Antibody Fv variants against a SecDF P1 head subdomain protein

A lone methionine, set in a strand among alanines and glutamates, marks the site considered here, which also takes in neighbouring strands and a glutamate-rich helix. The target was a SecDF P1 head subdomain domain-containing protein from Pelagibacterium, possibly a single domain of it. All structures and binding outcomes below were predicted by computation, and none was measured.

Target sequence: MRKIVFSLVLGLWASMGFATASAAETLVLDIEEAAMAVDGQTGRPVLDIRLEAGSAKTFGDLTVRHLSEVLDVVLDGKILTSPRVQSPILEGSLRITGDFSEAEVEAMAERIASGATFEVRTGTP

Starting Fv: VH: EVQLQESGPGLVKPGGSLSLSCAASGFTFSDYRMSWVRQTPERGLEWVAYIKPDGKPRYAPSTVKGRFTVSRDNAKNTLYLQMNSLTSEDTAVYYCAAGKWSSSHGFKYWGQGTLVTVSS VL: DIQMTQSPASLSASVGDRVTITCRASENITNYLAWYQQKPGKSPKLLVYNAYKLQEGVPSRFSGSGSGTDFSLTISSLQPEDFATYYCQHNFGGTITFGSGTKLEIK

Predicted starting complex, target first:
């Protein structure tokens, strides 16, 4: 018999959530520092972020819970990048990469320093 | 024209307290990380504290952190340092310095420094 | 704590010489390093930030290089006004440490 909702979980088939405990999360991160840097291997501009200690802890725990999942990195409501969590990030440091100019990365870092909302979101396919 | 001007020199006895201020002009003060850096011939340049635009402070090693409080008034473009329980090791020239919010930019603007002497 | 080992402590050179000053961090600090010049009785002046970026208004004879742990400041043709003390500074991991300085003197 088809379970009332088990097949719904399928659905790449969308899961109906019956069998899952993992829920979408939004975590606002408190940033200790944001800086433009140049990646030594690629030569490209990157945004380096160091989290405040409390956020480093909660973010680390989030990356453990969402291992192998996509994590949206969001600044001022705009998604900057959506990496897959390949390993837990426990040290509280993030390097945001993408097809950004140096000027764009500097502007991102300046927005963060000026109090912009920086958050991560889980649960996106 | 950018200017950072520390308060005048101070003389204080060991165990005493002293407040420093730094008046800033010529740039958007609220966009800058403000810092205190001190210097002696023996120890060279030594970071004391900085305070981010949002008012969150950071302090050098615990021997400084417990005795010093950094603060800022963005409306008055002024940086402050409250120093308590002073010892002779706190004798130094104290500089006010400003850098962009990002640590990678260094301190672009410096005051001329003010001498703090802790002596009996 | 990240220590900064700056060398040499002092250096004698002649006008026109090429001079290199080094700074080594005890840990990888990527490119979060700055160089300052200080003349007697004056406040420090920022020369280089981000390990390699020349601050506006600094003569092009100054250049910074390095990343990770090993960094250099080079003056390609020393001028009379370059005799000063030079400091490196990291700002990695939420703390700031200056090197002990290199005094550059006229030979």
């Amino acid at each position: 018999m088809r379970k009332i909702v088990f097949s719904l979980v399928l659905g790449l088939w969308a899961s109906m959530g019956f069998a899952t405990a993992s829920a979408a999360e939004t975590l606002v991160l408190d940033i200790e520092e944001a800086a433009m840097a140049v990646d030594g291997q690629t030569g490209r501009p990157v945004l380096d972020i160091r989290l405040e200690a409390g956020s480093a802890k909660t973010f680390g725990d989030l990356t453990v819970r969402h291992l192998s999942e996509v994590l949206d990195v969001v600044l001022d409501g705009k998604i900057l990048t959506s990496p897959r969590v390949q390993s837990p990030i426990l040290e509280g440091s993030l390097r945001i990469t993408g097809d950004f100019s140096e000027a764009e990365v500097e502007a991102m870092a300046e927005r963060i320093a000026s109090g912009a909302t920086f958050e991560v979101r889980t649960g996106t396919p | 024209e950018v200017q950072l001007q520390e308060s005048g020199p101070g003389l204080v006895k060991p165990g005493g307290s002293l407040s420093l201020s730094c008046a800033a002009s010529g740039f958007t003060f609220s966009d800058y990380r403000m810092s205190w850096v001190r210097q002696t011939p023996e120890r060279g340049l030594e970071w004391v504290a900085y305070i981010k635009p949002d008012g969150k402070p950071r302090y050098a090693p615990s021997t400084v952190k417990g005795r010093f409080t950094v603060s800022r008034d963005n409306a008055k473009n002024t940086l402050y340092l409250q120093m308590n329980s002073l010892t002779s090791e706190d004798t130094a020239v104290y500089y006010c310095a400003a850098g962009k919010w990002s640590s990678s930019h260094g301190f672009k603007y410096w005051g001329q420094g003010t001498l703090v002497t802790v002596s009996s | 704590d990240i220590q900064m080992t700056q060398s040499p402590a002092s250096l004698s050179a002649s006008v026109g010489d090429r001079v290199t000053i080094t700074c080594r961090a005890s840990e990888n600090i990527t490119n979060y390093l700055a160089w300052y010049q200080q003349k007697p009785g004056k406040s420090p002046k920022l020369l280089v930030y981000n390990a390699y970026k020349l601050q506006e208004g600094v003569p092009s004879r100054f250049s910074g290089s390095g990343s990770g742990t090993d960094f250099s400041l080079t003056i390609s043709s020393l001028q009379p006004e370059d005799f000063a003390t030079y400091y490196c500074q990291h700002n990695f991991g939420g703390t700031i440490t200056f090197g002990s300085g290199t005094k550059l003197e006229i030979k």

Each variant was made from the best design so far, the incumbent, and compared with it. Binder residues are labelled VH or VL and numbered sequentially along each chain. Residues without a chain label belong to the target.

1. With serine in place of VL Tyr32, in CDR-L1, the binder was predicted to bind less readily. Neither this variant nor the starting design could be placed reliably on the target, so no contact accounted for the difference. The starting design remained the incumbent.

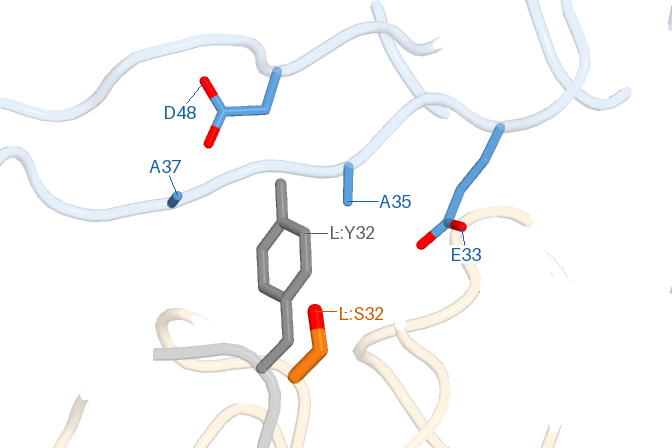
Serine in place of VL Tyr32 near Glu33, Ala35, Ala37 and Asp48, with the old side chain gray, the new one orange and target residues blue. The close-ups each come from a single predicted structure, whose polar contacts are dashed; only those that persist from model to model count as bonds in the text.

2. Arginine in place of VH Trp101 (CDR-H3), tryptophan in place of VL Tyr52 (CDR-L2) and phenylalanine in place of VL Gly93 (CDR-L3) together made predicted binding stronger. A credible pose emerged, in which VH Arg101 lay against Glu110 and Ala113, formed a salt bridge and a backbone hydrogen bond with Glu110, and hydrogen-bonded to Ser114. VL Trp52 rested on Val38, and VL Phe93 on Glu33, Asp48, Ile49 and Arg50. A cation suited the acidic helix, but credit could not be divided among the mutations. All three were carried forward.

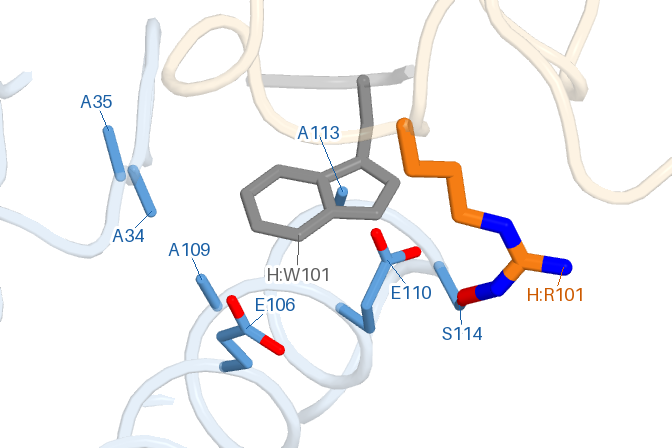
Arginine in place of VH Trp101, with Glu106, Glu110, Ala113 and Ser114 among the target residues shown.

3. The binder was modified with glutamine in place of VL Phe92, in CDR-L3, and its predicted affinity held about steady. The ring had touched Arg2, whereas glutamine found no lasting partner. That contact apparently mattered little, and the incumbent stayed.

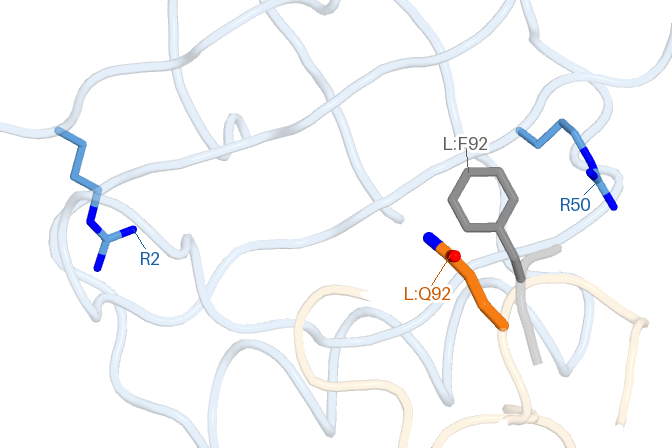
Glutamine in place of VL Phe92, with Arg2 and Arg50.

4. Lysine in place of VH Arg33 (CDR-H1), glycine in place of VH Ser104 (CDR-H3) and asparagine in place of VL Lys53 (CDR-L2) jointly worsened modelled binding. In the incumbent, VH Arg33 formed a salt bridge with Glu33, VL Lys53 formed another with Glu102, and VH Ser104 grazed Ala35 and Met36. The variant had no dependable pose and was dropped. Disturbed charge pairing was a plausible cause, though no single mutation could be blamed.

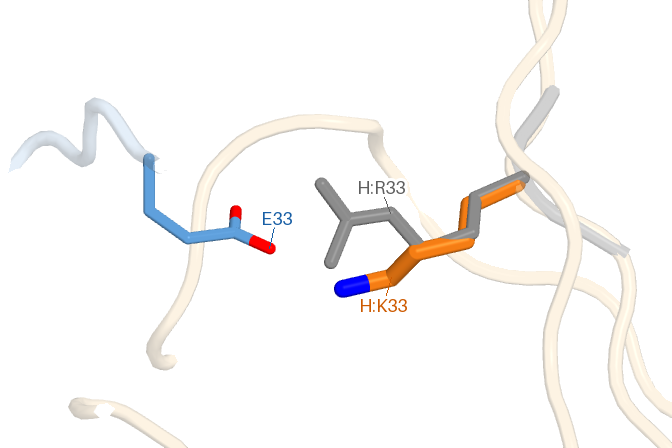
Lysine in place of VH Arg33 beside Glu33, with the variant laid onto the earlier design's pose.

5. In the variant with leucine in place of VL Phe92, predicted recognition of the target was essentially intact. Like glutamine, leucine gave up the Arg2 contact and made no stable replacement. At this stage the position seemed indifferent to whether its side chain was aromatic, aliphatic or polar. Phenylalanine was retained.

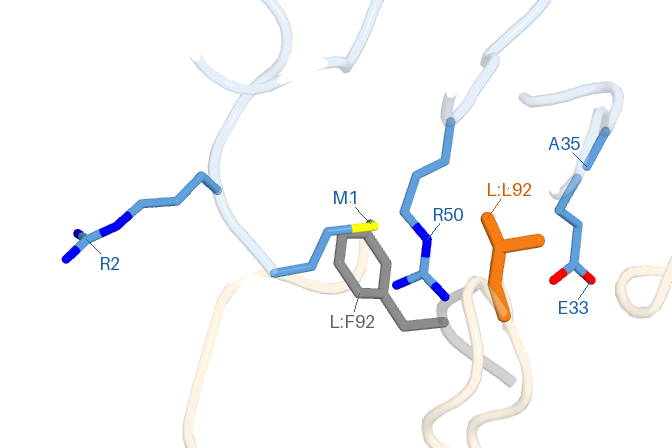
Leucine in place of VL Phe92, with Met1, Arg2, Glu33, Ala35 and Arg50.

6. The predicted result for valine in place of VH Ser102, in CDR-H3, was a large improvement. Serine had only brushed Ala34, Ala35, Ala109 and Glu110, while valine nestled against Ala35, Ala109 and Glu110. Its methyl groups probably filled a small nonpolar recess between strand and helix. The pose shifted, and VH Arg58 gained a salt bridge with Glu52 as VH Arg101 lost its bridge with Glu110. This variant became the incumbent.

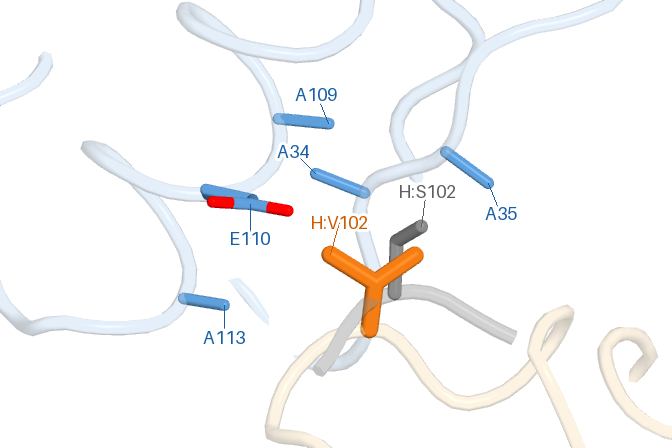
Valine in place of VH Ser102, with Ala34, Ala35, Ala109, Glu110 and Ala113.

7. Given phenylalanine in place of VL Tyr32, the binder was predicted to bind about as before. The ring still covered Ala35 and Ala37, but contact with Asp48, including the hydrogen bond, was lost. Alongside the earlier serine result, this suggested that the ring mattered more than its hydroxyl. Tyrosine was kept.

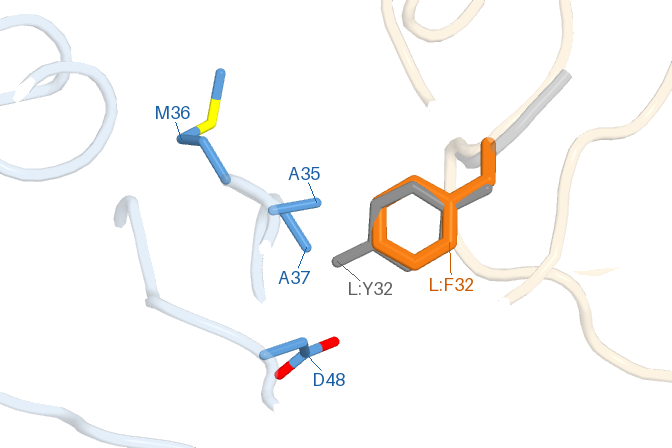
Phenylalanine in place of VL Tyr32, with Ala35, Met36, Ala37 and Asp48.

8. Threonine in place of VH Arg101 made computed binding far weaker. Arginine had lain along Ala113 and Ser114 and hydrogen-bonded to the Ala113 backbone, whereas threonine kept only the packing against Ala113. The pose moved, and the salt bridge from VH Arg58 to Glu52 broke. Threonine was probably too short to stand in for arginine, and it was not adopted.

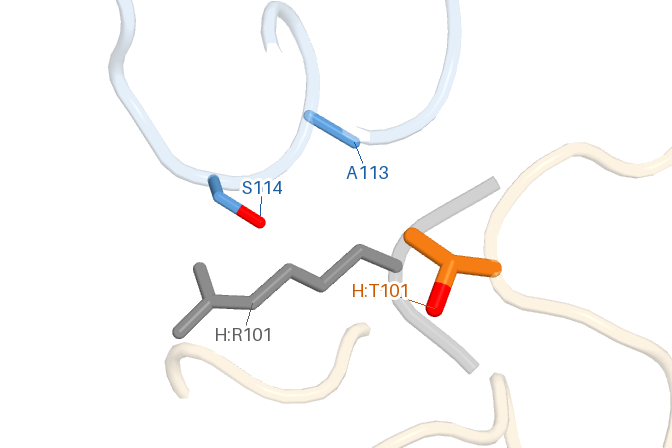
Threonine in place of VH Arg101, with Ala113 and Ser114.

9. When tyrosine was put in place of VH Arg101, predicted affinity fell sharply. The arginine contacts with Ala113 and Ser114 gave way to a complex too uncertain to interpret. Size alone seemed insufficient, perhaps because a rigid, neutral ring could not mimic a flexible cation. Arginine stayed.

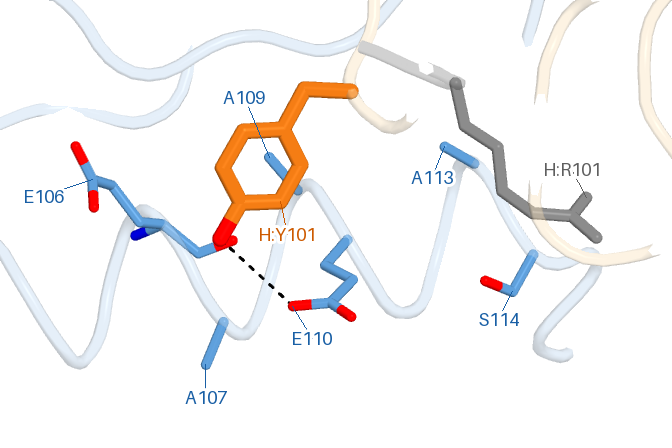
Tyrosine in place of VH Arg101, with Glu106, Ala109, Glu110, Ala113 and Ser114 among the target residues shown.

10. Valine in place of VH Tyr50 (CDR-H2), phenylalanine in place of VH Val102 and glycine in place of VL Lys53 together greatly worsened predicted binding. VH Tyr50 had hydrogen-bonded to Glu33, VH Val102 had sat between strand and helix, and VL Lys53 had lightly touched Met36 and Glu102. No trustworthy pose remained. The missing hydroxyl or crowding by the new ring could have been responsible, but the effects were not separable. None of the mutations was kept.

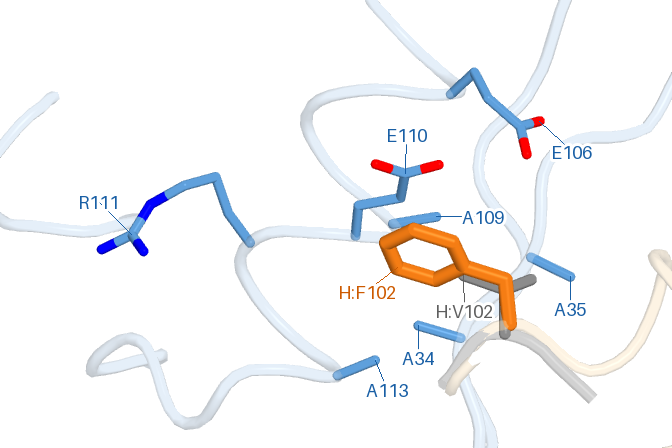
Phenylalanine in place of VH Val102 near Ala35, Ala109 and Glu110, with the variant laid onto the earlier design's pose.

11. With isoleucine in place of VH Arg101, modelled recognition was poorer, though the loss was smaller than with threonine or tyrosine. Isoleucine preserved the packing against Ala113 and Ser114 but could not hydrogen-bond to the Ala113 backbone. Elsewhere, VH Lys52 gained a salt bridge with Glu52. An aliphatic side chain apparently did only part of the job, so arginine was retained.

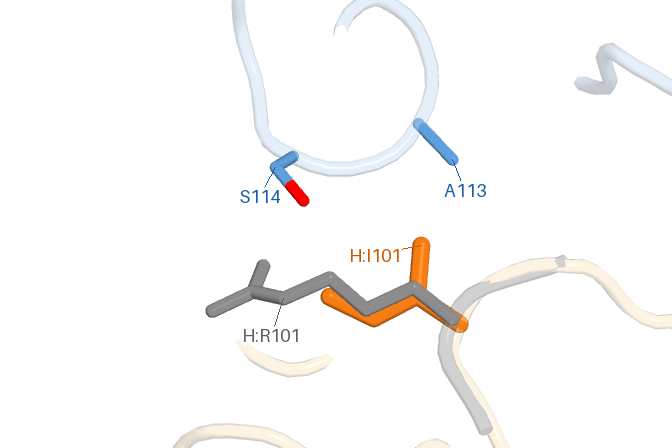
Isoleucine in place of VH Arg101, with Ala113 and Ser114.

12. Asparagine in place of VH Ser103, in CDR-H3, amounted to a large predicted setback. Serine had hydrogen-bonded to Glu33, which asparagine scarcely reached. The pose shifted, breaking the hydrogen bond from VH Tyr50 to Glu33 and the salt bridge from VH Arg58 to Glu52. The larger side chain may have fitted poorly here, and the incumbent stood.

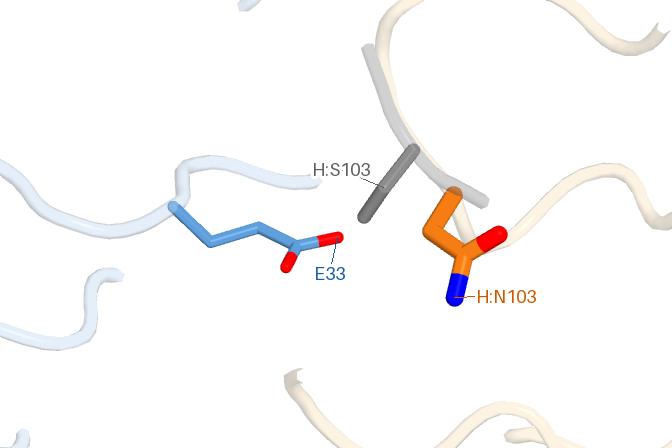
Asparagine in place of VH Ser103, with Glu33.

13. Carrying threonine in place of VH Val102, the binder was predicted to bind far less readily. Threonine still met Ala109 and Glu110 but lost Ala35, and the hydrogen bonds from VH Ser103 to Glu33 and VH His105 to Glu106 disappeared. VH Arg101 regained its salt bridge with Glu110, to no net benefit. Because threonine resembles valine in shape, the result pointed to a need for nonpolar character, consistent with valine's advantage over serine. Valine stayed.

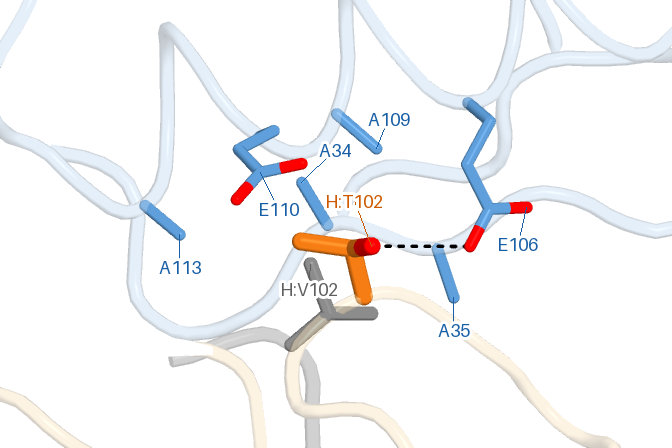
Threonine in place of VH Val102, with Ala35, Glu106, Ala109 and Glu110 among the target residues shown.

14. Tyrosine in place of VL Asn31, in CDR-L1, made predicted binding much weaker. Asparagine had rested against Ala37, whereas tyrosine lay against Met36 and Glu106 in a shifted pose. VH Arg58 lost its contacts with Glu32 and Glu52 and came close to the like-charged Arg50. Accommodating the ring seemed to cost favorable charge pairing elsewhere, and the variant was discarded.

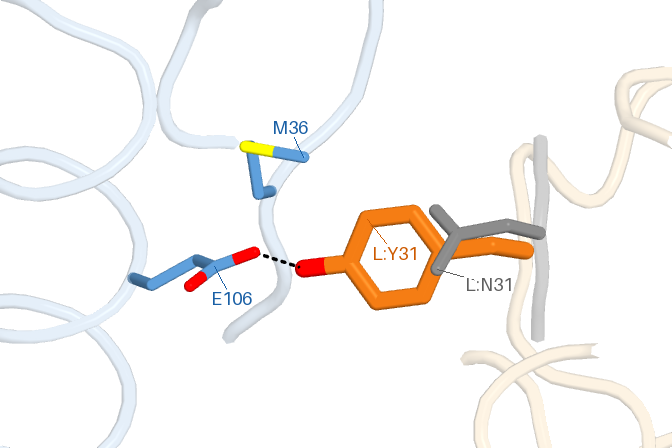
Tyrosine in place of VL Asn31 near Met36 and Glu106, with the old binder laid onto the new pose.

15. With glutamine in place of VH Arg33, computed affinity dropped steeply. The salt bridge with Glu33 dwindled to a glancing contact, the pose moved, and VH Tyr50 also lost its hydrogen bond to Glu33. New salt bridges from VH Lys52 to Glu52 and VH Arg101 to Glu106 did not compensate. This single mutation implicated the arginine–glutamate pair as an anchor, and the incumbent was kept.

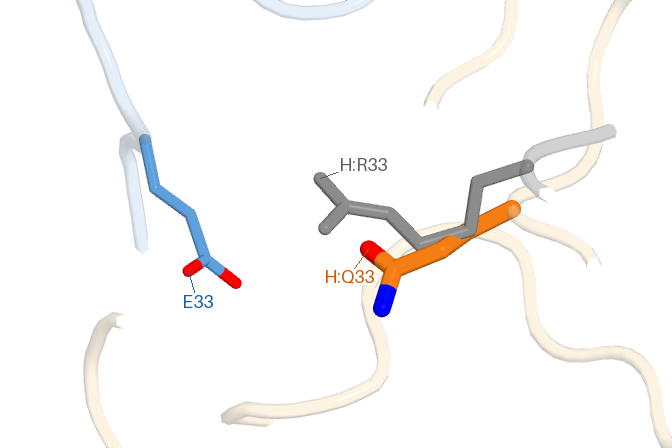
Glutamine in place of VH Arg33, with Glu33.

16. Alanine in place of VH Ser103 improved predicted binding. It gave up the hydrogen bond to Glu33 and made only marginal contact there, while VL Phe92 gained packing and a backbone hydrogen bond with Arg50. Since asparagine had also lost the Glu33 bond yet fared far worse, small size probably mattered more than hydrogen bonding. The local contacts did not themselves explain the gain. The mutation was carried forward.

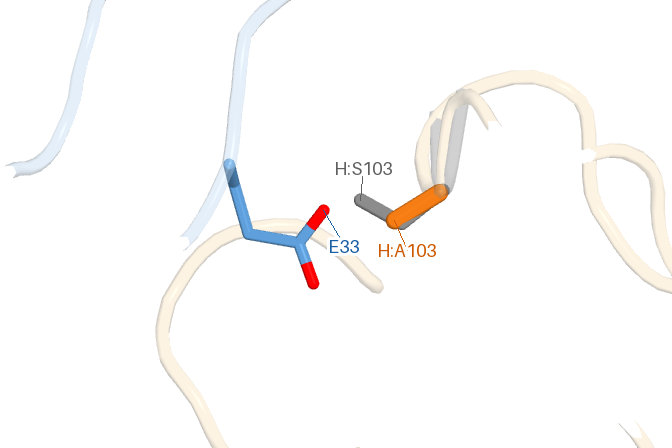
Alanine in place of VH Ser103, with Glu33.

This last variant was the best overall, with a confidently modelled interface and far better predicted binding than the start. It carried VH Arg101, VH Val102, VH Ala103, VL Trp52 and VL Phe93.

Final Fv: VH: EVQLQESGPGLVKPGGSLSLSCAASGFTFSDYRMSWVRQTPERGLEWVAYIKPDGKPRYAPSTVKGRFTVSRDNAKNTLYLQMNSLTSEDTAVYYCAAGKRVASHGFKYWGQGTLVTVSS VL: DIQMTQSPASLSASVGDRVTITCRASENITNYLAWYQQKPGKSPKLLVYNAWKLQEGVPSRFSGSGSGTDFSLTISSLQPEDFATYYCQHNFFGTITFGSGTKLEIK

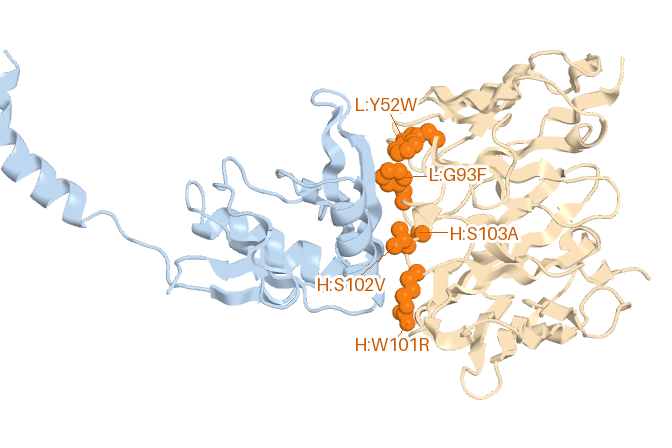
The whole final complex, with the target pale blue, the binder pale orange and side chains that differ from the start as orange spheres.

The predictions favored a binder that met this target's glutamates with cations and hydrogen-bond donors, and its alanines with closely fitting nonpolar groups. Glu33 was held by VH Arg33 and VH Tyr50. In CDR-H2, VH Arg58 paired with Glu32 and Glu52, VH Lys56 paired with Glu52, and VH Lys52 hydrogen-bonded to the Glu32 backbone, although these three binder positions were never varied. In CDR-H3, the preferred side chains were arginine at VH 101 to reach Ala113 and Ser114, compact nonpolar valine at VH 102 between Ala35 and Ala109, and small alanine at VH 103. VH His105 added a hydrogen bond to Glu106.

On VL, the models favored an aromatic ring at position 32 over Ala35 and Ala37, with the hydroxyl optional. VL Trp52 finished against Met36, but neither it nor VL Phe93 was tested alone. VL Phe92 finished against Glu33, Ala34, Ala35, Asp48 and Arg50, so its tolerance of substitution in an earlier pose might not persist. The predictions disfavored neutral replacements for VH Arg33 or VH Arg101, a hydroxyl at VH 102, and added bulk at VH 103 or VL 31, even where such mutations created new contacts elsewhere.